# Mutating a minibinder against the RlpA SPOR domain

A tyrosine on the target's last strand offers its aromatic ring to the binder, in a site that also includes nonpolar strand residues and a positively charged helix. The target is the SPOR domain of the endolytic peptidoglycan transglycosylase RlpA from Pasteurella multocida, and the binder is an 88-residue helical miniprotein. All structures and effects on binding are computed, and none has been checked by experiment.

Target sequence: EKYTTVYKIRILNLDSKKQAEKLISKLGREDIRADITVNQDKFDIYFGPFSDKSQVNDVKAQLRKLNYSKPLIVYT

Starting binder: SDEEFKGLSEDELYDKLQDMIPEKGVKLANKEAKKMGIRVSQREINAEINDFVAEGKFPSMSVKEIEKALAKRMRRLVRRVKKRKLNQ

A model of the two together, with the target as the first chain:
């Protein structure tokens, strides 16, 4: 009955697994779990989980510096 | 409100729109579930919210358009859950 928000950050529609792995490597956050999934020949990255919105905002800012300006928040 | 959005960068506007969606979506889903006399789990509501934002249309939508789209999705969700419960 009680809900506790846990967040992830999703990067959609990368063209290859190698591109996704490169972004994870460039982000350089070994303290952050990253999972790559496949959907219809495209690749998504899920970063997290995060329990704190400030962590989410910090990672989004880092992704934007790497030219990923539209990261999605996933509510779990 | 319009003042809430004044002076924000494109990234800040994107983030503000994305952040308001779950709150509005949960409120609309719970309202519809109450009308239908059933409970819908937060996980099911969050799945609808996540699907909506993944469609990628919200950055080009007004707040009113977002609210209408969310209401339609949540009504459909609640109807689907009710149908599933009647079949058990």
């Amino acid at each position: 009955e009680k809900y506790t928000t846990v967040y992830k950050i999703r990067i959609l529609n990368l063209d290859s697994k190698k591109q996704a792995e490169k972004l994870i490597s460039k982000l350089g956050r070994e303290d952050i779990r990253a999972d790559i999934t496949v959907n219809q020949d495209k690749f998504d990255i899920y970063f997290g989980p995060f329990s704190d919105k400030s962590q989410v905002n910090d990672v989004k800012a880092q992704l934007r510096k790497l030219n990923y300006s539209k990261p999605l928040i996933v509510y779990t | 409100s319009d003042e809430e959005f004044k002076g924000l960068s494109e990234d800040e506007l994107y983030d503000k729109l994305q952040d308001m969606i779950p709150e509005k979506g949960v409120k609309l889903a719970n309202k519809e579930a109450k009308k239908m006399g059933i409970r819908v789990s937060q996980r099911e509501i969050n799945a609808e919210i996540n699907d909506f934002v993944a469609e990628g249309k919200f950055p080009s939508m007004s707040v009113k358009e977002i609210e209408k789209a969310l209401a339609k999705r949540m009504r459909r969700l609640v109807r689907r859950v009710k149908k599933r419960k009647l079949n058990q």

Each candidate is made from, and compared with, the current lead, initially the starting binder.

## p.Tyr14Phe

Binder Tyr14, in helix 1, rests against target Lys70 and hydrogen-bonds to the backbone of Lys70 and Pro71. With phenylalanine here, predicted affinity is slightly higher, and the candidate becomes the current lead.

The ring keeps its contact with Lys70 and adds target Leu72. The hydrogen bonds disappear, as does the salt bridge from binder Glu10 to Lys70, which suggests that nonpolar packing matters more here than the hydroxyl.

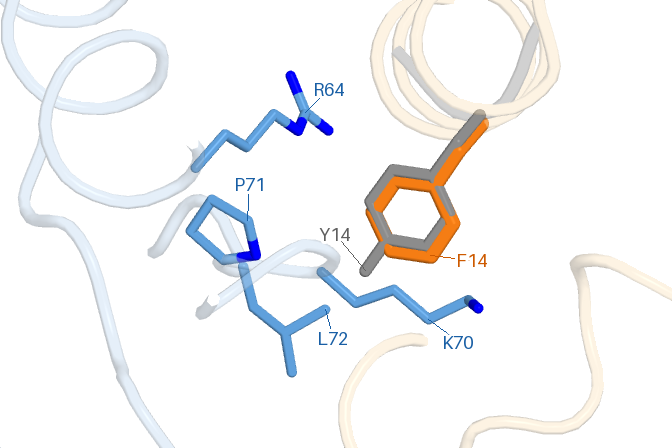
The p.Tyr14Phe site, with the old side chain gray, the new one orange, and target Arg64, Lys70, Pro71 and Leu72 blue. Each close-up shows one of several predicted models, with close polar atoms joined by dashes; the description keeps to bonds found in a majority of the models.

## p.Phe14Gly

Glycine replaces the binder ring that lies against target Lys70 and Leu72. The predicted loss is large, and Phe14 stays.

The binder can no longer be placed reliably on the target. Glycine offers no side chain for packing and may also loosen helix 1.

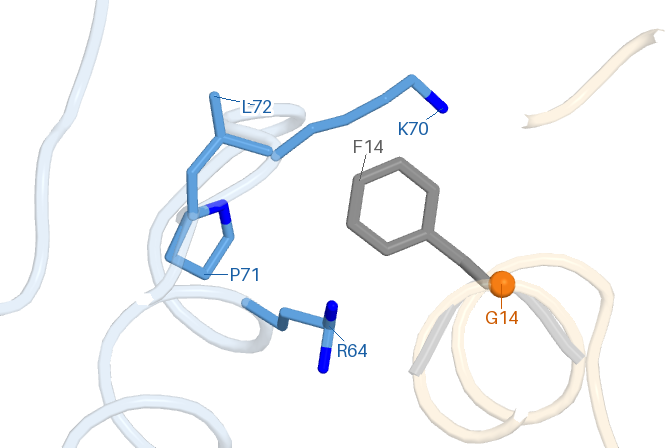
The p.Phe14Gly site with target Arg64, Lys70, Pro71 and Leu72.

## p.Phe14Asp

This mutation trades the same ring, in contact with target Lys70 and Leu72, for a short acidic side chain. The candidate is predicted to bind more weakly and is set aside.

Asp14 forms salt bridges with target Lys60 and Arg64. At target Tyr75, binder Gln18 gains a backbone hydrogen bond while binder Ile49 loses contact. The new charge pairing apparently cannot make up for the ring's packing.

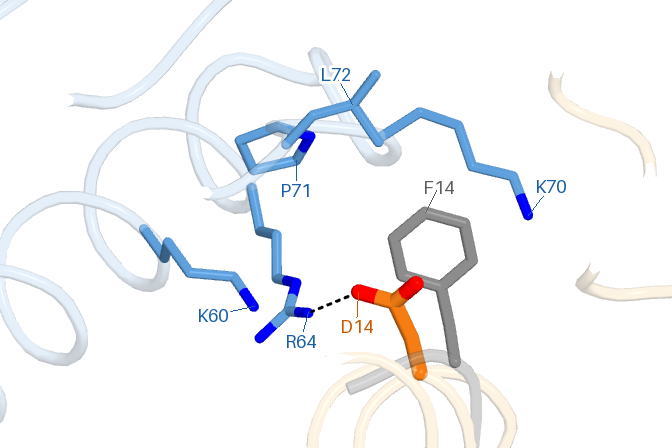
The p.Phe14Asp site with target Lys60, Arg64, Lys70, Pro71 and Leu72.

## p.Met74Leu + p.Arg76Lys

Binder Met74 and Arg76, in helix 3, have no lasting contact with the target. Changing them to leucine and lysine leaves predicted affinity about level, and the current lead stands.

Neither replacement engages the target. Binder Ile49 loses its contact with target Tyr75, so that contact seems dispensable.

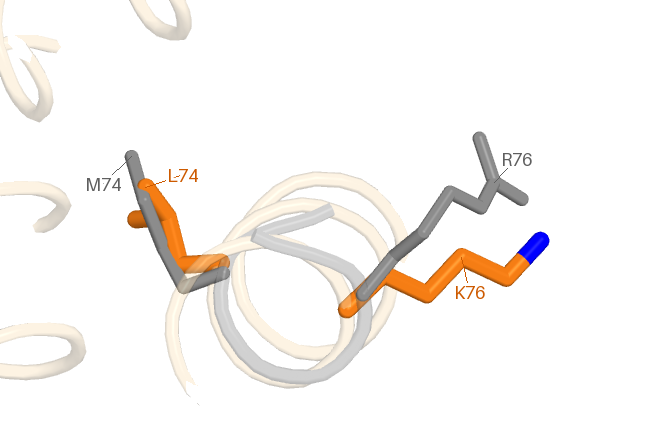
The p.Met74Leu + p.Arg76Lys sites, with no target residue near enough to draw.

## p.Asp11Glu + p.Asp15Gln

In helix 1, binder Asp11 lies against target Arg64 and pairs with its charge, while Asp15 forms salt bridges with target Lys60 and Arg64. With the first lengthened and the second neutralized, the candidate comes out far behind in the prediction and is dropped.

Glu11 keeps the Arg64 bridge and reaches target Ser69, but Gln15 only hydrogen-bonds to Lys60. Binder Glu10 regains target Lys70, while binder Phe14 and Ile49 lose target Leu72 and Tyr75, respectively. Removing a negative charge from this basic patch is a plausible cause, although the mutations are not tested separately.

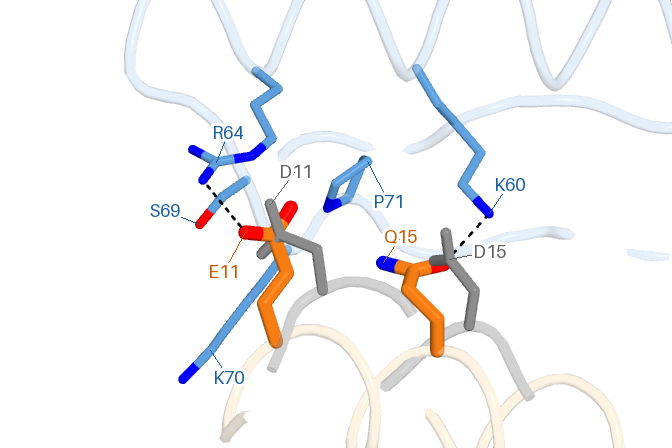
The p.Asp11Glu + p.Asp15Gln sites with target Lys60, Arg64, Ser69, Lys70 and Pro71.

## p.Asp15Tyr + p.Phe58Gln

Tyrosine replaces binder Asp15, the partner of target Lys60 and Arg64, and glutamine replaces binder Phe58, a loop residue that grazes target Leu72. The pair is expected to hurt binding greatly and is not kept.

No dependable bound arrangement emerges. The result again fits a need for an acid at position 15, though losing the Phe58 ring may contribute.

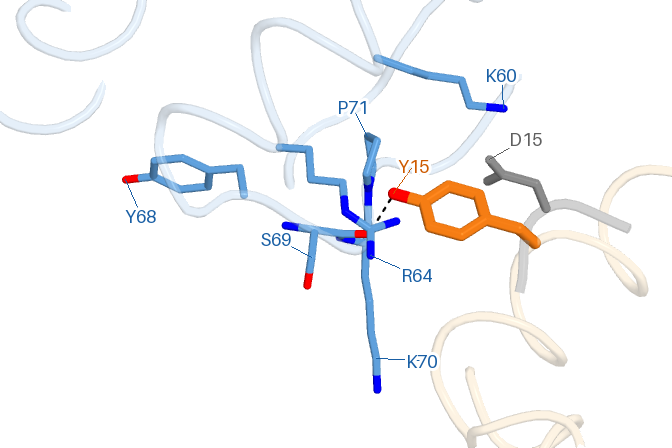
The p.Asp15Tyr site with target Lys60, Arg64, Tyr68, Ser69, Lys70 and Pro71.

## p.Asn46Trp + p.Phe58Tyr

Binder Asn46, in helix 2, sits against target Tyr75, and binder Phe58 only brushes target Leu72. Substituting tryptophan and tyrosine lowers predicted affinity, so the current lead is unchanged.

Trp46 spreads across target Tyr3, Tyr75 and Thr76 and hydrogen-bonds to the Thr76 backbone. Tyr58 remains at the fringe of Leu72, and binder Ile49 loses Tyr75. The bulky indole may fit poorly despite its wider reach, but either mutation could be responsible.

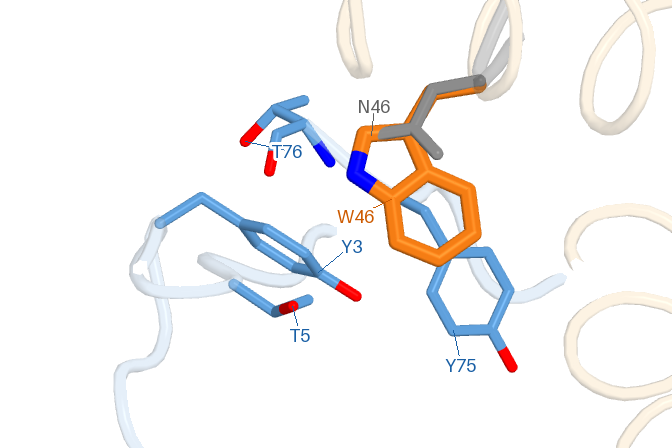
The p.Asn46Trp site with target Tyr3, Thr5, Tyr75 and Thr76.

## p.Pro22Tyr + p.Ser60Lys

Binder Pro22, which meets target Tyr75 from helix 1, becomes tyrosine, and binder Ser60, a loop residue with no regular target partner, becomes lysine. The result is a predicted gain, and both mutations enter the current lead.

Tyr22 also lies against Tyr75, while the binder's new Lys60 stays unengaged. Binder Ile49 and Val53 lose their packing with target Tyr75 and Leu72, respectively. Tyrosine may offer a broader surface than proline or a more regular helix, but its effect is not isolated.

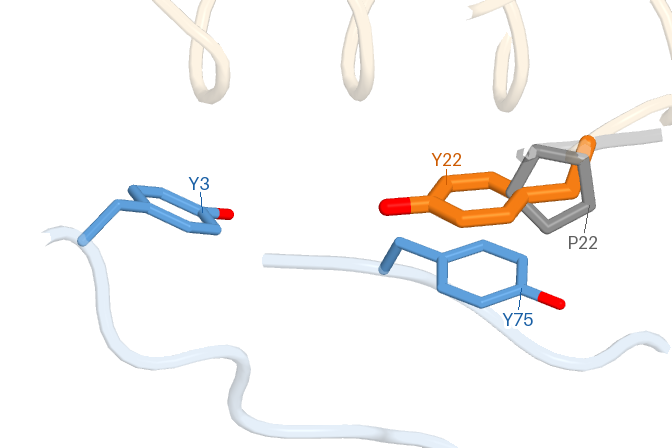
The p.Pro22Tyr site with target Tyr3 and Tyr75.

## p.Asn46Ile

In the current lead, binder Asn46 hydrogen-bonds to target Tyr3 as well as touching Tyr75. The isoleucine candidate is predicted to bind far more weakly, and Asn46 is retained.

Ile46 keeps the Tyr75 contact but lacks the hydrogen bond, and binder Asn50 loses its packing with target Val74. Contacts appear elsewhere: binder Tyr22 and Gln42 make backbone-involving hydrogen bonds with target Ile73 and Glu1, respectively, and binder Val26 meets Tyr3. Together with the tryptophan result, this suggests that a compact polar side chain suits position 46.

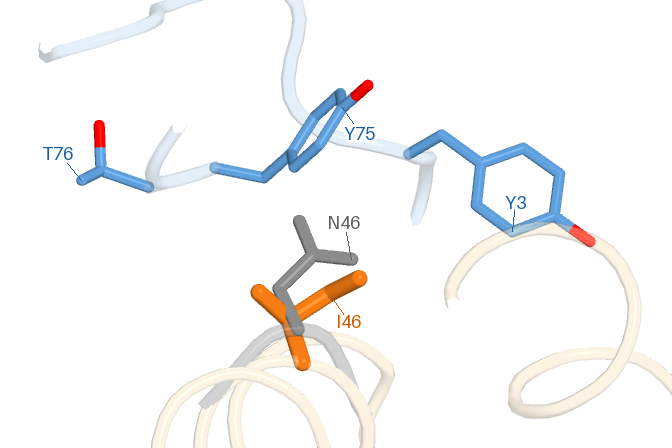
The p.Asn46Ile site with target Tyr3, Tyr75 and Thr76.

## p.Glu48Val + p.Asp51Ser

Valine and serine replace binder Glu48 and Asp51, helix 2 acids without persistent target contacts. The prediction hardly moves, and neither mutation is adopted.

The new residues also stay clear of the target, so charge at these positions appears to matter little.

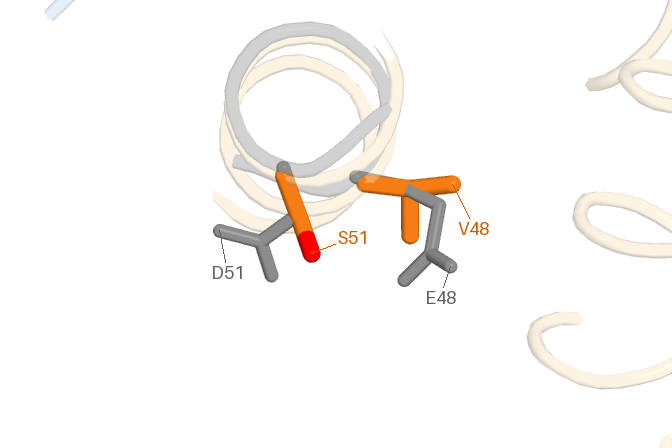
The p.Glu48Val + p.Asp51Ser sites, with no target residue within drawing range.

## p.Val53Asn

Binder Val53, in helix 2, now only skims target Leu72. With asparagine in its place, the candidate comes out ahead in the prediction and becomes the current lead.

Asn53 makes glancing contact with target Leu72, Ile73 and Tyr75, and binder Ile49 returns to Tyr75. An amide may suit this stretch of strand, but such light contacts do not clearly explain the gain.

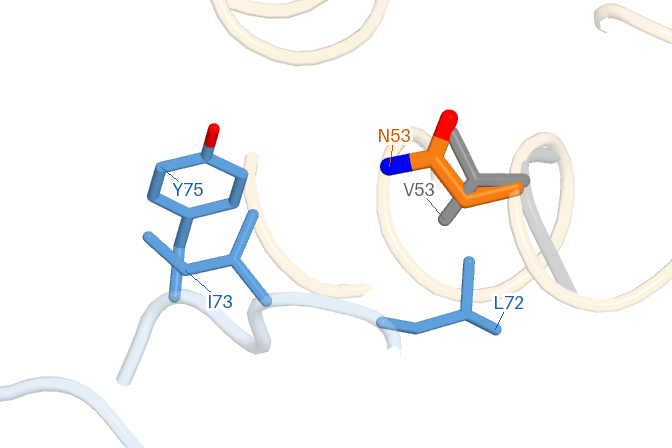
The p.Val53Asn site with target Leu72, Ile73 and Tyr75.

## p.Lys60Asn + p.Ala69Lys

Binder Lys60 in the loop and Ala69 in helix 3, neither in sustained contact with the target, become asparagine and lysine. Predicted affinity is essentially unchanged, and the pair is not carried forward.

Neither new residue finds a target partner. That lysine is replaceable at binder position 60 hints that Tyr22 accounts for their earlier joint gain.

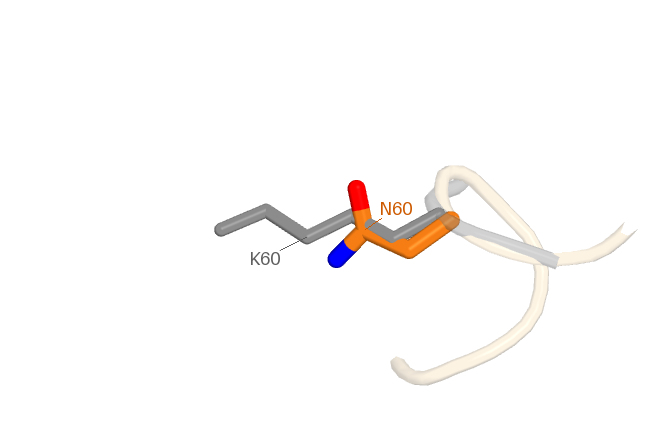
The p.Lys60Asn site, with no target residue close enough to show.

## p.Asp19Ser

Binder Asp19, in helix 1, forms a salt bridge with target Lys53. Serine here is expected neither to help nor to hurt, and the current lead keeps Asp19.

Ser19 has no stable target contact, while binder Gln42 gains a hydrogen bond to target Tyr3. Either the bridge contributes little, as is common for solvent-exposed charge pairs, or the new bond offsets its loss.

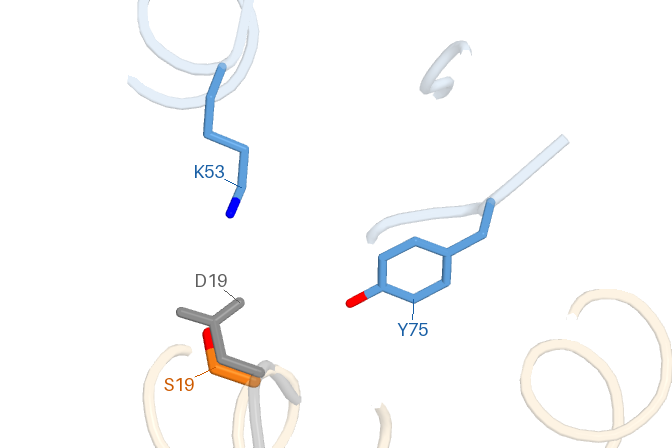
The p.Asp19Ser site with target Lys53 and Tyr75.

## p.Tyr22Arg

Arginine replaces binder Tyr22, whose ring leans on target Tyr75. The candidate roughly ties with the current lead in the prediction, so Tyr22 remains.

Arg22 preserves the Tyr75 contact and hydrogen-bonds to target Thr5. Its long chain and flat guanidinium group can probably cover the target's ring much as tyrosine does.

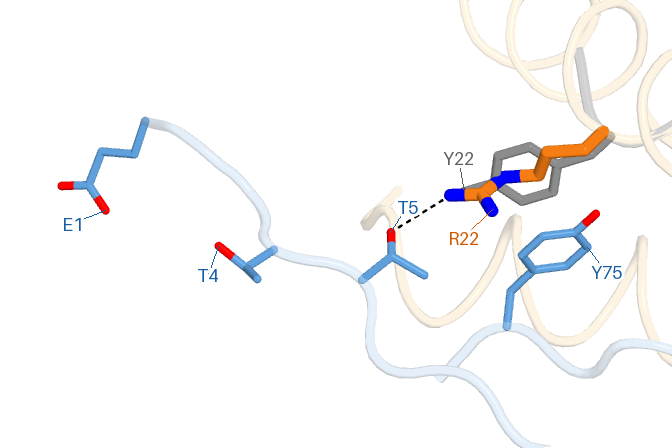
The p.Tyr22Arg site with target Glu1, Thr4, Thr5 and Tyr75.

## The resulting design

The best design carries p.Tyr14Phe + p.Pro22Tyr + p.Val53Asn + p.Ser60Lys. It comes out far ahead of the starting binder in the prediction, and its interface is modeled with confidence.

Final binder: SDEEFKGLSEDELFDKLQDMIYEKGVKLANKEAKKMGIRVSQREINAEINDFNAEGKFPKMSVKEIEKALAKRMRRLVRRVKKRKLNQ

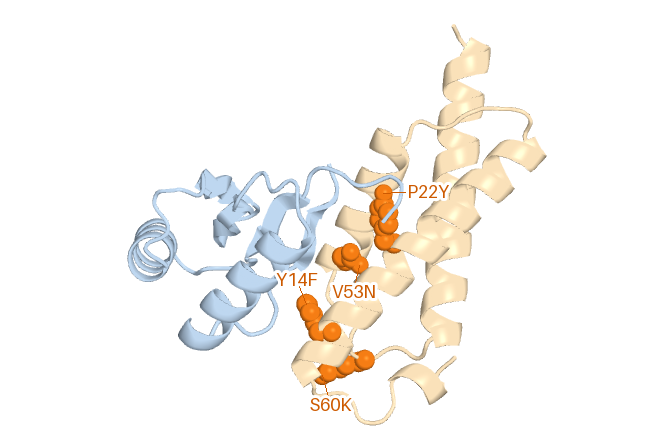
The whole final complex, with the target pale blue, the binder pale orange, and side chains that differ from the start as orange spheres.

## What this target wants from a binder

The predictions favor a first helix that places acids beside an aromatic ring. Binder Asp11 and Asp15 meet the basic patch of target Lys60 and Arg64, while binder Phe14 covers target Lys70 and Leu72. The acid at binder position 19 appears optional.

Around target Tyr75, they favor a large side chain with a flat face at binder position 22, either tyrosine or arginine, and asparagine at positions 46 and 53. Binder Gln18, Ile49, Asn50 and Phe58 complete the modeled interface along target Leu72 to Tyr75, although their individual requirements are not established.

The predictions argue against glycine or aspartate at binder position 14 and against hydrophobic replacements at 46. Removing the charge at 15 also looks unfavorable, though that evidence comes only from paired mutations. Changes confined to positions outside the interface make little predicted difference, and added contacts alone do not ensure a predicted gain.